# Recognition of a PemK Family Protein by a Helical Minibinder

The surface covered by the binder, on a PemK family protein from Actinomycetota, was built largely from loops and strands, with a helical rim. It was rich in charge, with arginines, glutamates and aspartates interspersed among tyrosines and a few other uncharged side chains.

Target sequence: MYANGEDPKPERGAVREVYRPDRAARLEYSPELDGLADPGEIVWAWVPYEEDVSRGKDRPLLVVGRNARGGLLAMMLTSRAPDHPAEFDDHVELGSGRWDRDGRQSYLRLDRVFELSEDDIRREGSILEPERFSLVVDAVRERHGWR

Starting sequence of the 63-residue binder: MTLEEIKRRIKNYPVDVLLEALAEYAPDYTEEEFKEEMDFLGYAPESLEELWRRYKEALRARQ

The two are predicted to dock like this:
């Protein structure tokens, strides 16, 4: 049921939500077949709940770039389409892919931004196609003003 | 203050501010859509029923 989605908190490293992204943040598409997460990849990382940071669950994120210190920047996926105009600017269509076992249309949400390192990643997923990632770059630049 | 600004800074605002903004700018959520949005925003599963009830109260207050 809905309560079954909770996952154990990692011992070290949790993603950090950023509210004012560093203007030196850099969008990047550099996926590599090296067992490490790189920009362009969809990954899963543990994200704490608002009410209790000791609890949370693994959530799917697209790695979109790097901050000034080389850490990863990522944004969360959802299968819920935007329902009305006030939500349209927060969503980028990603299409379906192997990251969603039900084959549902996925969207990247632009309104929550996370910093993470390799230690925060619980499992790697798919590489997003470069054409789809290009649409992400355009939307993120417009929404957040990153390079 | 816009909905985007509130969502972007959710940890810095009481949830009542978010619910009022949703009632104004997104007044037509179904229960399922609302709960999916609150889950996305990071609210724990046991909070969702209460948040839905408060959202409906905010909608009624705006009539």
């Amino acid at each position: 049921m809905y309560a079954n989605g909770e996952d154990p908190k990692p011992e070290r490293g949790a993603v950090r939500e950023v509210y004012r992204p560093d203007r030196a943040a850099r969008l990047e598409y550099s996926p590599e077949l090296d067992g490490l997460a790189d920009p362009g990849e969809i990954v899963w990382a543990w994200v704490p709940y608002e009410e209790d940071v000791s609890r949370g669950k693994d959530r799917p994120l697209l790695v979109v770039g790097r901050n000034a210190r080389g850490g990863l920047l990522a944004m969360m996926l959802t299968s819920r389409a935007p329902d009305h105009p006030a939500e349209f600017d927060d969503h980028v269509e990603l299409g379906s892919g192997r990251w969603d076992r039900d084959g549902r249309q996925s969207y990247l949400r632009l309104d929550r931004v996370f910093e993470l390192s390799e230690d925060d990643i619980r499992r790697e997923g798919s590489i997003l196609e470069p054409e789809r990632f290009s649409l992400v770059v355009d939307a993120v630049r417009e929404r957040h003003g990153w390079r | 203050m816009t909905l985007e600004e509130i969502k972007r800074r959710i940890k810095n605002y009481p949830v009542d501010v978010l619910l009022e903004a949703l009632a104004e700018y997104a007044p037509d959520y179904t229960e399922e859509e609302f709960k999916e949005e609150m889950d996305f925003l990071g609210y724990a599963p046991e909070s969702l029923e209460e948040l839905w009830r408060r959202y409906k109260e905010a909608l009624r207050a705006r009539q």

All structures and effects on binding were computed, not measured. Each mutant carried one substitution and was compared with the current lead, the best design up to that point, which was initially the starting sequence.

## 1. Glutamate 37 to alanine

Glutamate 37 to alanine, placed in the current lead, appeared highly unfavorable to predicted binding. Glu37, in the binder's third helix, had formed salt bridges with target Arg80 and Arg109, despite lying near the target's acidic Glu87 and Asp111. With alanine, the complex could not be placed reliably. A methyl group cannot pair with arginine, so the lost salt bridges were the likely cause.

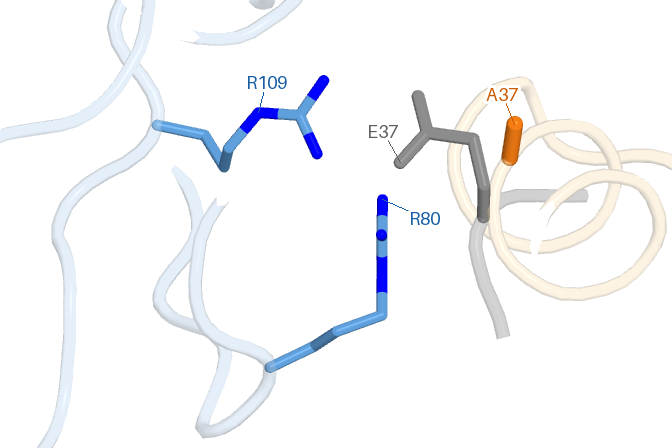
Glutamate 37 to alanine beside target Arg80 and Arg109, with the old side chain in gray, the new one in orange and target residues in blue. Each close-up shows one of several predicted models, with close polar atoms joined by dashes; the description keeps to bonds found in a majority of the models.

## 2. Serine 47 to asparagine

The serine 47 to asparagine mutant was classed as preserving predicted affinity. Ser47, in the binder's fourth helix, hydrogen-bonded to target Glu51, and asparagine did the same. Either a hydroxyl or an amide can donate to a carboxylate, which probably made the two interchangeable. The lead kept serine.

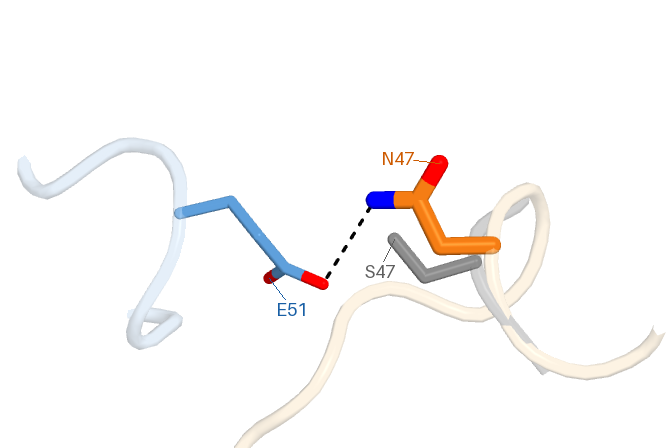
Serine 47 to asparagine, with target Glu51.

## 3. Lysine 11 to alanine

With lysine 11 changed to alanine, the binder was predicted to hold the target far more loosely than the current lead did. Lys11, in the first helix, had rested against target Tyr19 and Glu50, whereas the mutant found no dependable binding position. Alanine removed both a long packing surface and a positive charge near an acid, and either loss could have mattered.

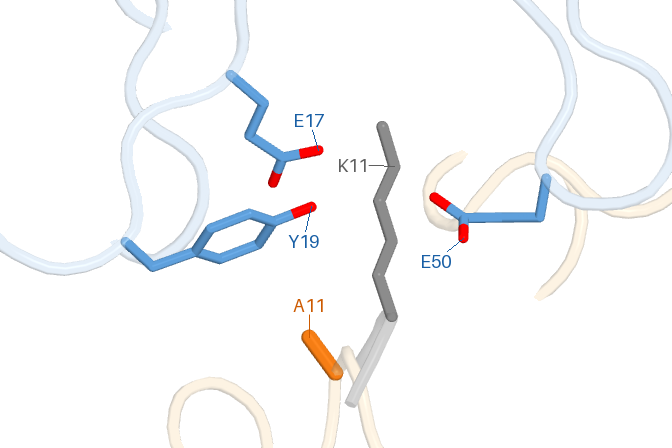
Lysine 11 to alanine, with the mutant laid onto the earlier design's pose beside target Glu17, Tyr19 and Glu50.

## 4. Alanine 44 to proline

Introducing alanine 44 to proline seemed unfavorable to modelled binding. Ala44, in the loop before the binder's fourth helix, lay against target Tyr49 and made a backbone hydrogen bond to target Glu51. Proline kept the packing but lost the bond, plausibly because it has no backbone NH. Nearby, binder Tyr43 parted from target Glu50, and binder Ser47 lost its bond to Glu51. Alanine was retained.

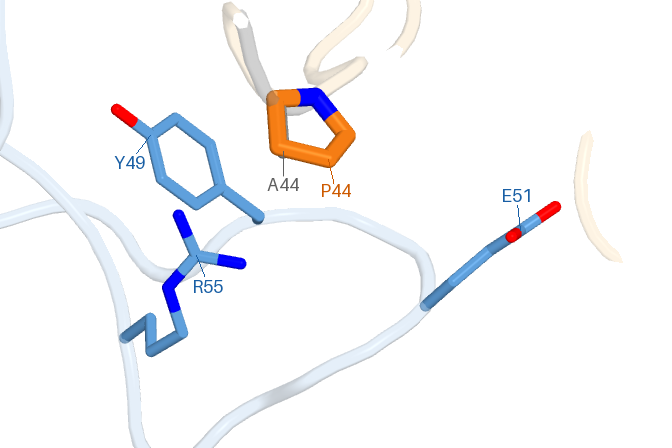
Alanine 44 to proline, with target Tyr49, Glu51 and Arg55.

## 5. Lysine 11 to aspartate

Lysine 11 to aspartate was rated as sharply lowering predicted affinity. The binder lysine's contacts with target Tyr19 and Glu50 gave way to a complex of uncertain geometry. Aspartate may have been repelled by Glu50, but neutral alanine had also fared very poorly. The explanation fitting both was the absence of a long, positive side chain.

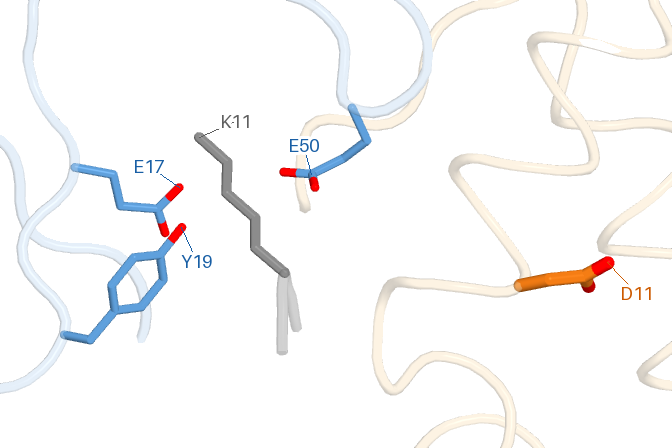
Lysine 11 to aspartate, with the mutant superposed on the earlier design's pose near target Glu17, Tyr19 and Glu50.

## 6. Phenylalanine 40 to tryptophan

Changing phenylalanine 40 to tryptophan gave a much looser predicted binder than the current lead. Phe40, in the third helix, nestled against target Met76, Arg109 and Arg112, and its backbone hydrogen-bonded to Arg112. Methionine and the hydrocarbon stems of arginines make a good setting for a phenyl ring. Tryptophan yielded no trustworthy arrangement, suggesting that its larger ring system did not fit.

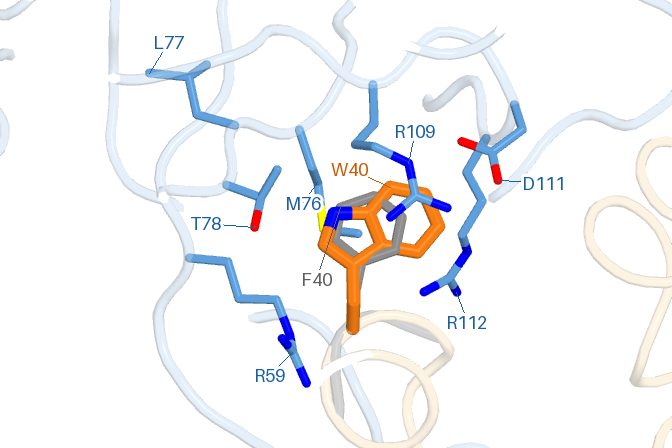
Phenylalanine 40 to tryptophan amid target residues including Met76, Arg109 and Arg112.

## 7. Glutamate 46 to leucine

In the current lead, glutamate 46 to leucine appeared very damaging to computed binding. Glu46, in the binder's fourth helix, had made a salt bridge with target Arg55. With leucine, which offers comparable bulk but no charge, the docking became uncertain. The site apparently depended on the carboxylate.

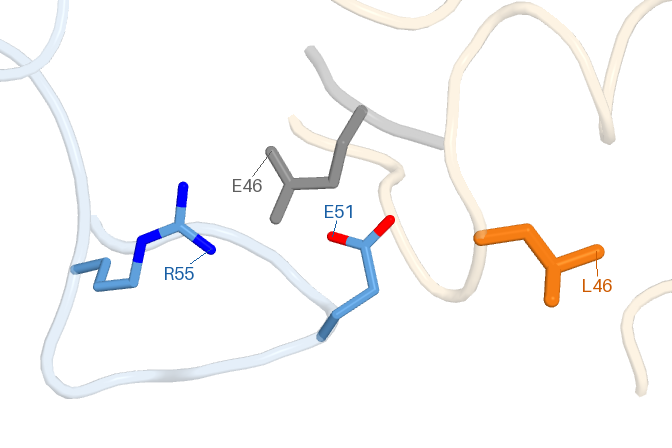
Glutamate 46 to leucine, with the mutant laid onto the earlier design's pose beside target Glu51 and Arg55.

## 8. Alanine 26 to isoleucine

The alanine 26 to isoleucine mutant was classed as enhancing predicted affinity. Ala26, in the loop after the binder's second helix, had made no persistent contact with the target. Isoleucine reached target His84, Ala86 and Glu87, and its branched hydrocarbon probably helped by covering surface that alanine could not. Elsewhere, binder Lys7 settled against target Asp111, and binder Glu4 no longer lay near the like charges of target Asp89 and Asp90. This mutant became the current lead.

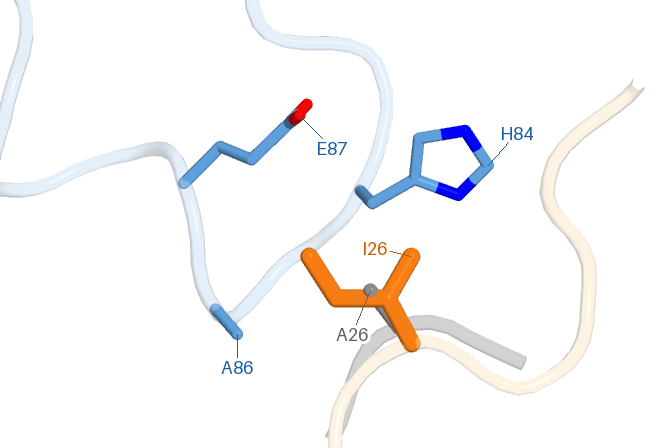
Alanine 26 to isoleucine, with target His84, Ala86 and Glu87.

## 9. Phenylalanine 40 to tyrosine

When phenylalanine 40 to tyrosine was evaluated, the predicted complex was far weaker than that of the current lead. Binder Phe40 was now surrounded by target Met76, Thr78, Arg109 and Arg112, but the tyrosine mutant could not be docked with confidence. Like tryptophan, tyrosine adds both size and a polar group. Together, the two results suggested a snug site suited to a plain phenyl ring.

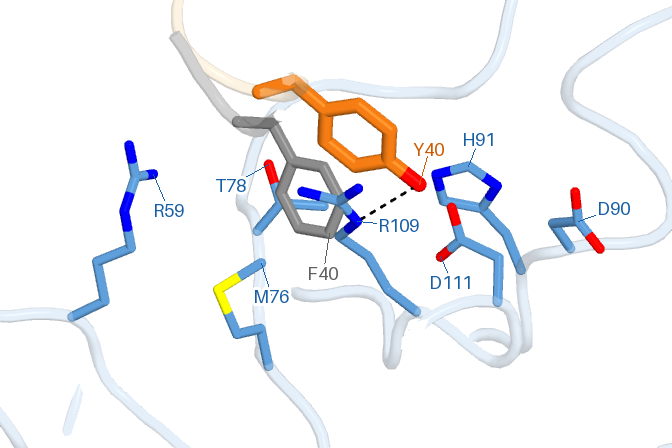
Phenylalanine 40 to tyrosine amid target residues including Met76, Thr78 and Arg109.

## 10. Arginine 9 to isoleucine

Arginine 9 to isoleucine seemed inconsequential for predicted binding. Arg9, in the binder's first helix, leaned on target Tyr19, while isoleucine made no lasting contact. Binder Arg8 now met Tyr19, and binder Lys11 paired with target Glu17. Against this, binder Glu4 lost a salt bridge to target Arg143, and binder Lys7 left target Asp111. These shifts may have offset one another, and the lead was unchanged.

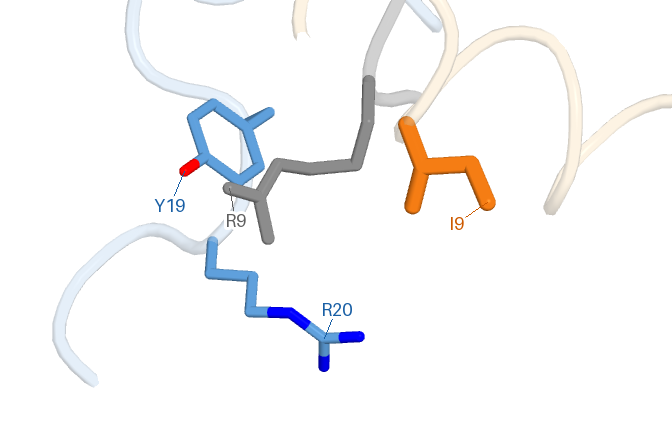
Arginine 9 to isoleucine, with target Tyr19 and Arg20.

## 11. Tyrosine 25 to arginine

Tyrosine 25 to arginine was rated as leaving predicted affinity about the same. Tyr25, in the binder's second helix, only grazed target Ala86. Arginine lay more fully against it, but an alanine side chain offers little surface and no partner for a charge, which may explain the lack of benefit. Tyrosine stayed in the lead.

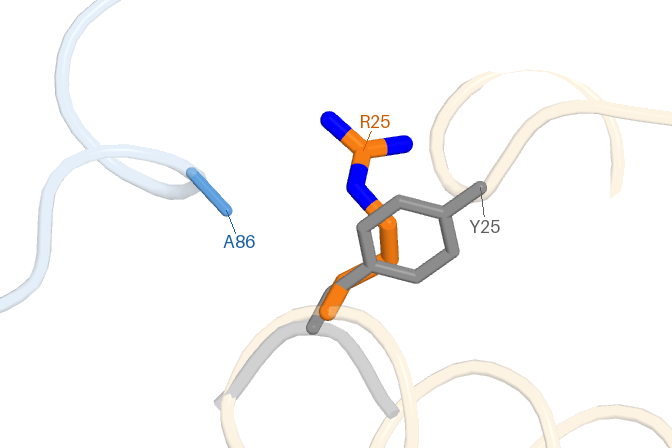
Tyrosine 25 to arginine, with target Ala86.

## 12. Serine 47 to glutamate

With serine 47 changed to glutamate, the mutant was expected to bind much more loosely than the current lead. The binder's hydrogen bond to target Glu51 was replaced by a contact between like charges. Farther away, binder Lys7 lost its contacts with target Asp90 and Asp111. Since asparagine had been tolerated, the likely problem was exchanging a neutral hydrogen-bond donor for an acid.

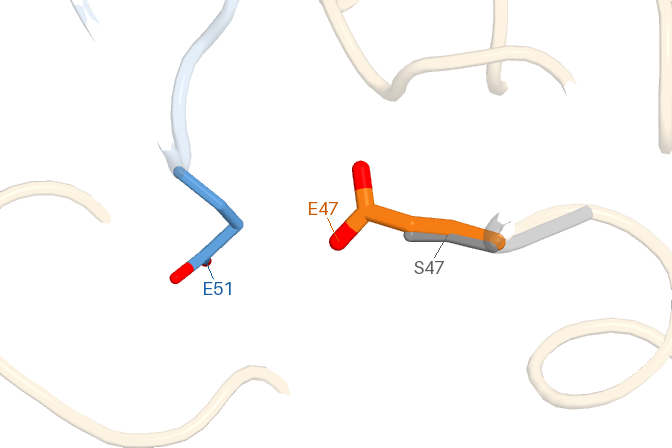
Serine 47 to glutamate, with target Glu51.

## 13. Glutamate 46 to lysine

Placed in the current lead, glutamate 46 to lysine appeared strongly unfavorable to modelled binding. The charge reversal removed the binder's partner for target Arg55, and no well-defined complex emerged. Repulsion may have contributed, but uncharged leucine had also caused a large decline, so the missing salt bridge was the simpler explanation.

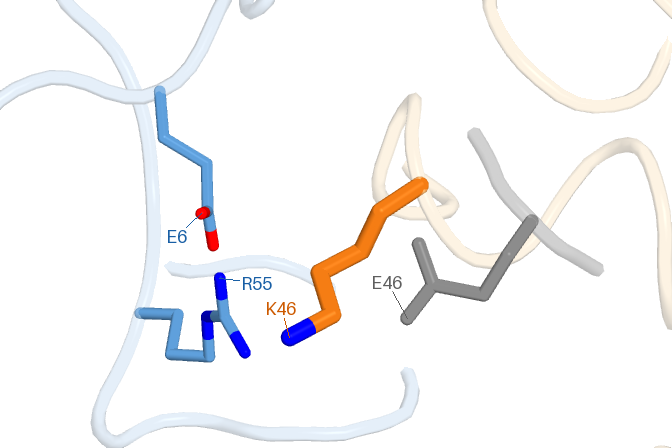
Glutamate 46 to lysine, with target Glu6 and Arg55.

## 14. Tyrosine 29 to histidine

The tyrosine 29 to histidine mutant was classed as lowering predicted affinity. Tyr29, in the loop before the binder's third helix, packed against target His84 and Glu87 and hydrogen-bonded to the latter. Histidine merely brushed them, and binder Glu33 also lost contact with His84. The shorter ring probably could not span the gap, and tyrosine was kept.

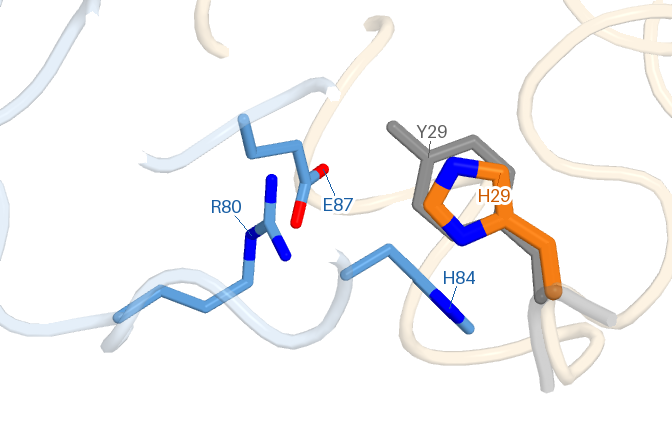
Tyrosine 29 to histidine, with target Arg80, His84 and Glu87.

## 15. Isoleucine 10 to arginine

Changing isoleucine 10 to arginine gave a tighter predicted binder than the current lead. Ile10, in the first helix, had scarcely reached target Glu50. Arginine lay along that residue and formed salt bridges with both it and target Glu17, apparently outweighing the nearby like charge of target Arg112. Binder Arg8 also moved from the vicinity of target Arg143 and met target Tyr19, while binder Lys7 lost packing against target Asp111. This mutant, which retained Ile26, became the current lead.

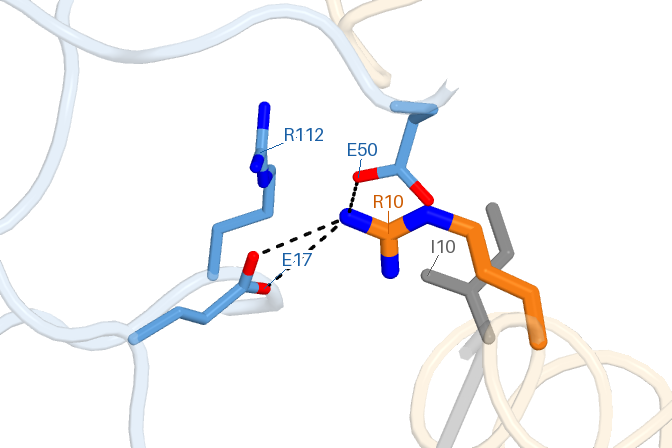
Isoleucine 10 to arginine, with target Glu17, Glu50 and Arg112.

## 16. Glutamate 4 to lysine

Glutamate 4 to lysine seemed to make little difference to computed binding. Glu4, early in the binder's first helix, formed a salt bridge with target Arg143. Lysine paired with target Asp89 instead, while remaining near the now like-charged Arg143. This mixed patch evidently offered a partner for either charge. The lead kept glutamate.

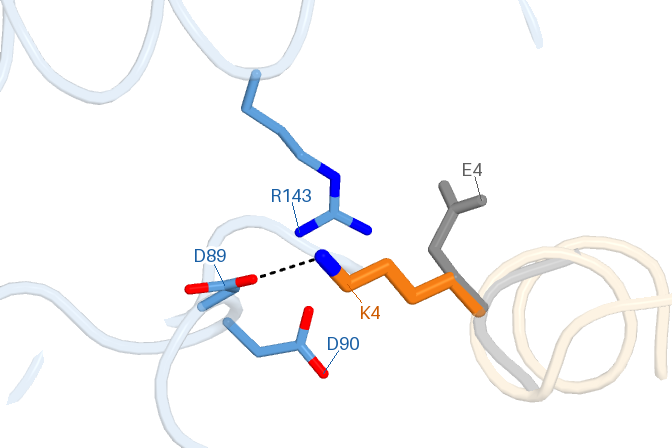
Glutamate 4 to lysine, with target Asp89, Asp90 and Arg143.

## 17. Arginine 9 to lysine

Arginine 9 to lysine was rated as preserving predicted affinity. Lysine conserved the charge but did not sustain the binder arginine's contact with target Tyr19. Isoleucine had lost the same contact without a clear penalty, so it probably contributed little. The substitution was not adopted.

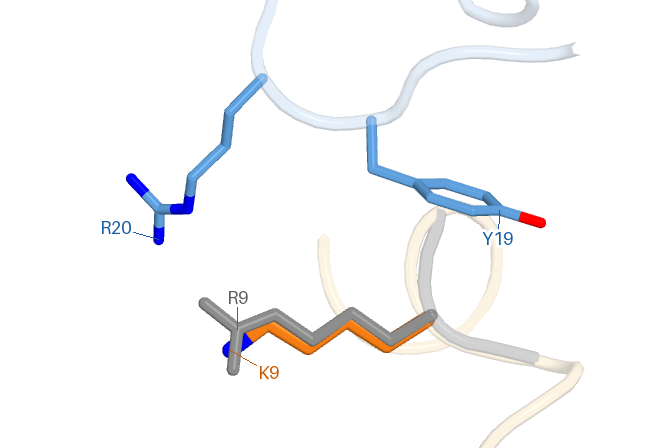
Arginine 9 to lysine, with target Tyr19 and Arg20.

## The best design

The best design combined alanine 26 to isoleucine with isoleucine 10 to arginine. Its interface was modelled with confidence, and its predicted binding was far better than that of the starting design.

Final sequence: MTLEEIKRRRKNYPVDVLLEALAEYIPDYTEEEFKEEMDFLGYAPESLEELWRRYKEALRARQ

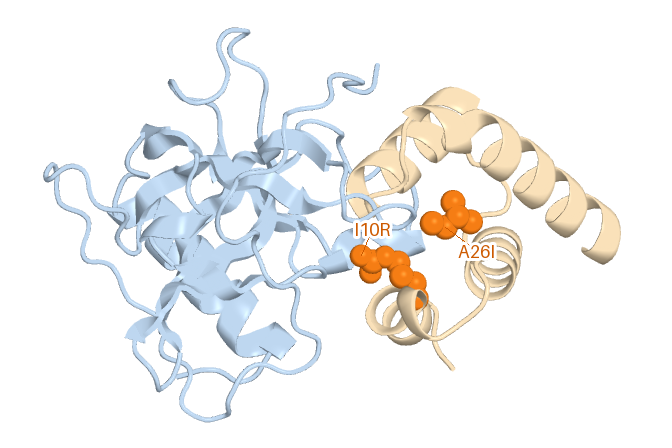
The whole final complex, with the target in pale blue, the binder in pale orange and the side chains that differ from the start as orange spheres.

## What the target asked of a binder

The predictions favored a phenyl ring at binder position 40, against target Met76, Thr78, Arg109 and Arg112. They favored glutamates at binder position 37, facing target Arg80 and Arg109, and position 46, facing target Arg55. The target's acidic Glu17 and Glu50 were best met by long basic side chains, binder Arg10 and Lys11.

Around target His84 and Glu87, the preferred binder residues were a branched hydrophobe, Ile26, and a far-reaching aromatic donor, Tyr29. Target Glu51 called for a free backbone NH at binder position 44 and a neutral donor, serine or asparagine, at 47. Binder positions 4, 9 and 25 tolerated the alternatives tried.

The predictions argued against a larger or more polar ring at binder position 40, removal or reversal of charge at 11 and 46, and loss of the acid at 37. They also disfavored histidine at 29, proline at 44 and an acid at 47. Both computed gains came where a side chain that had made little or no contact was replaced by one that reached the target with suitable chemistry.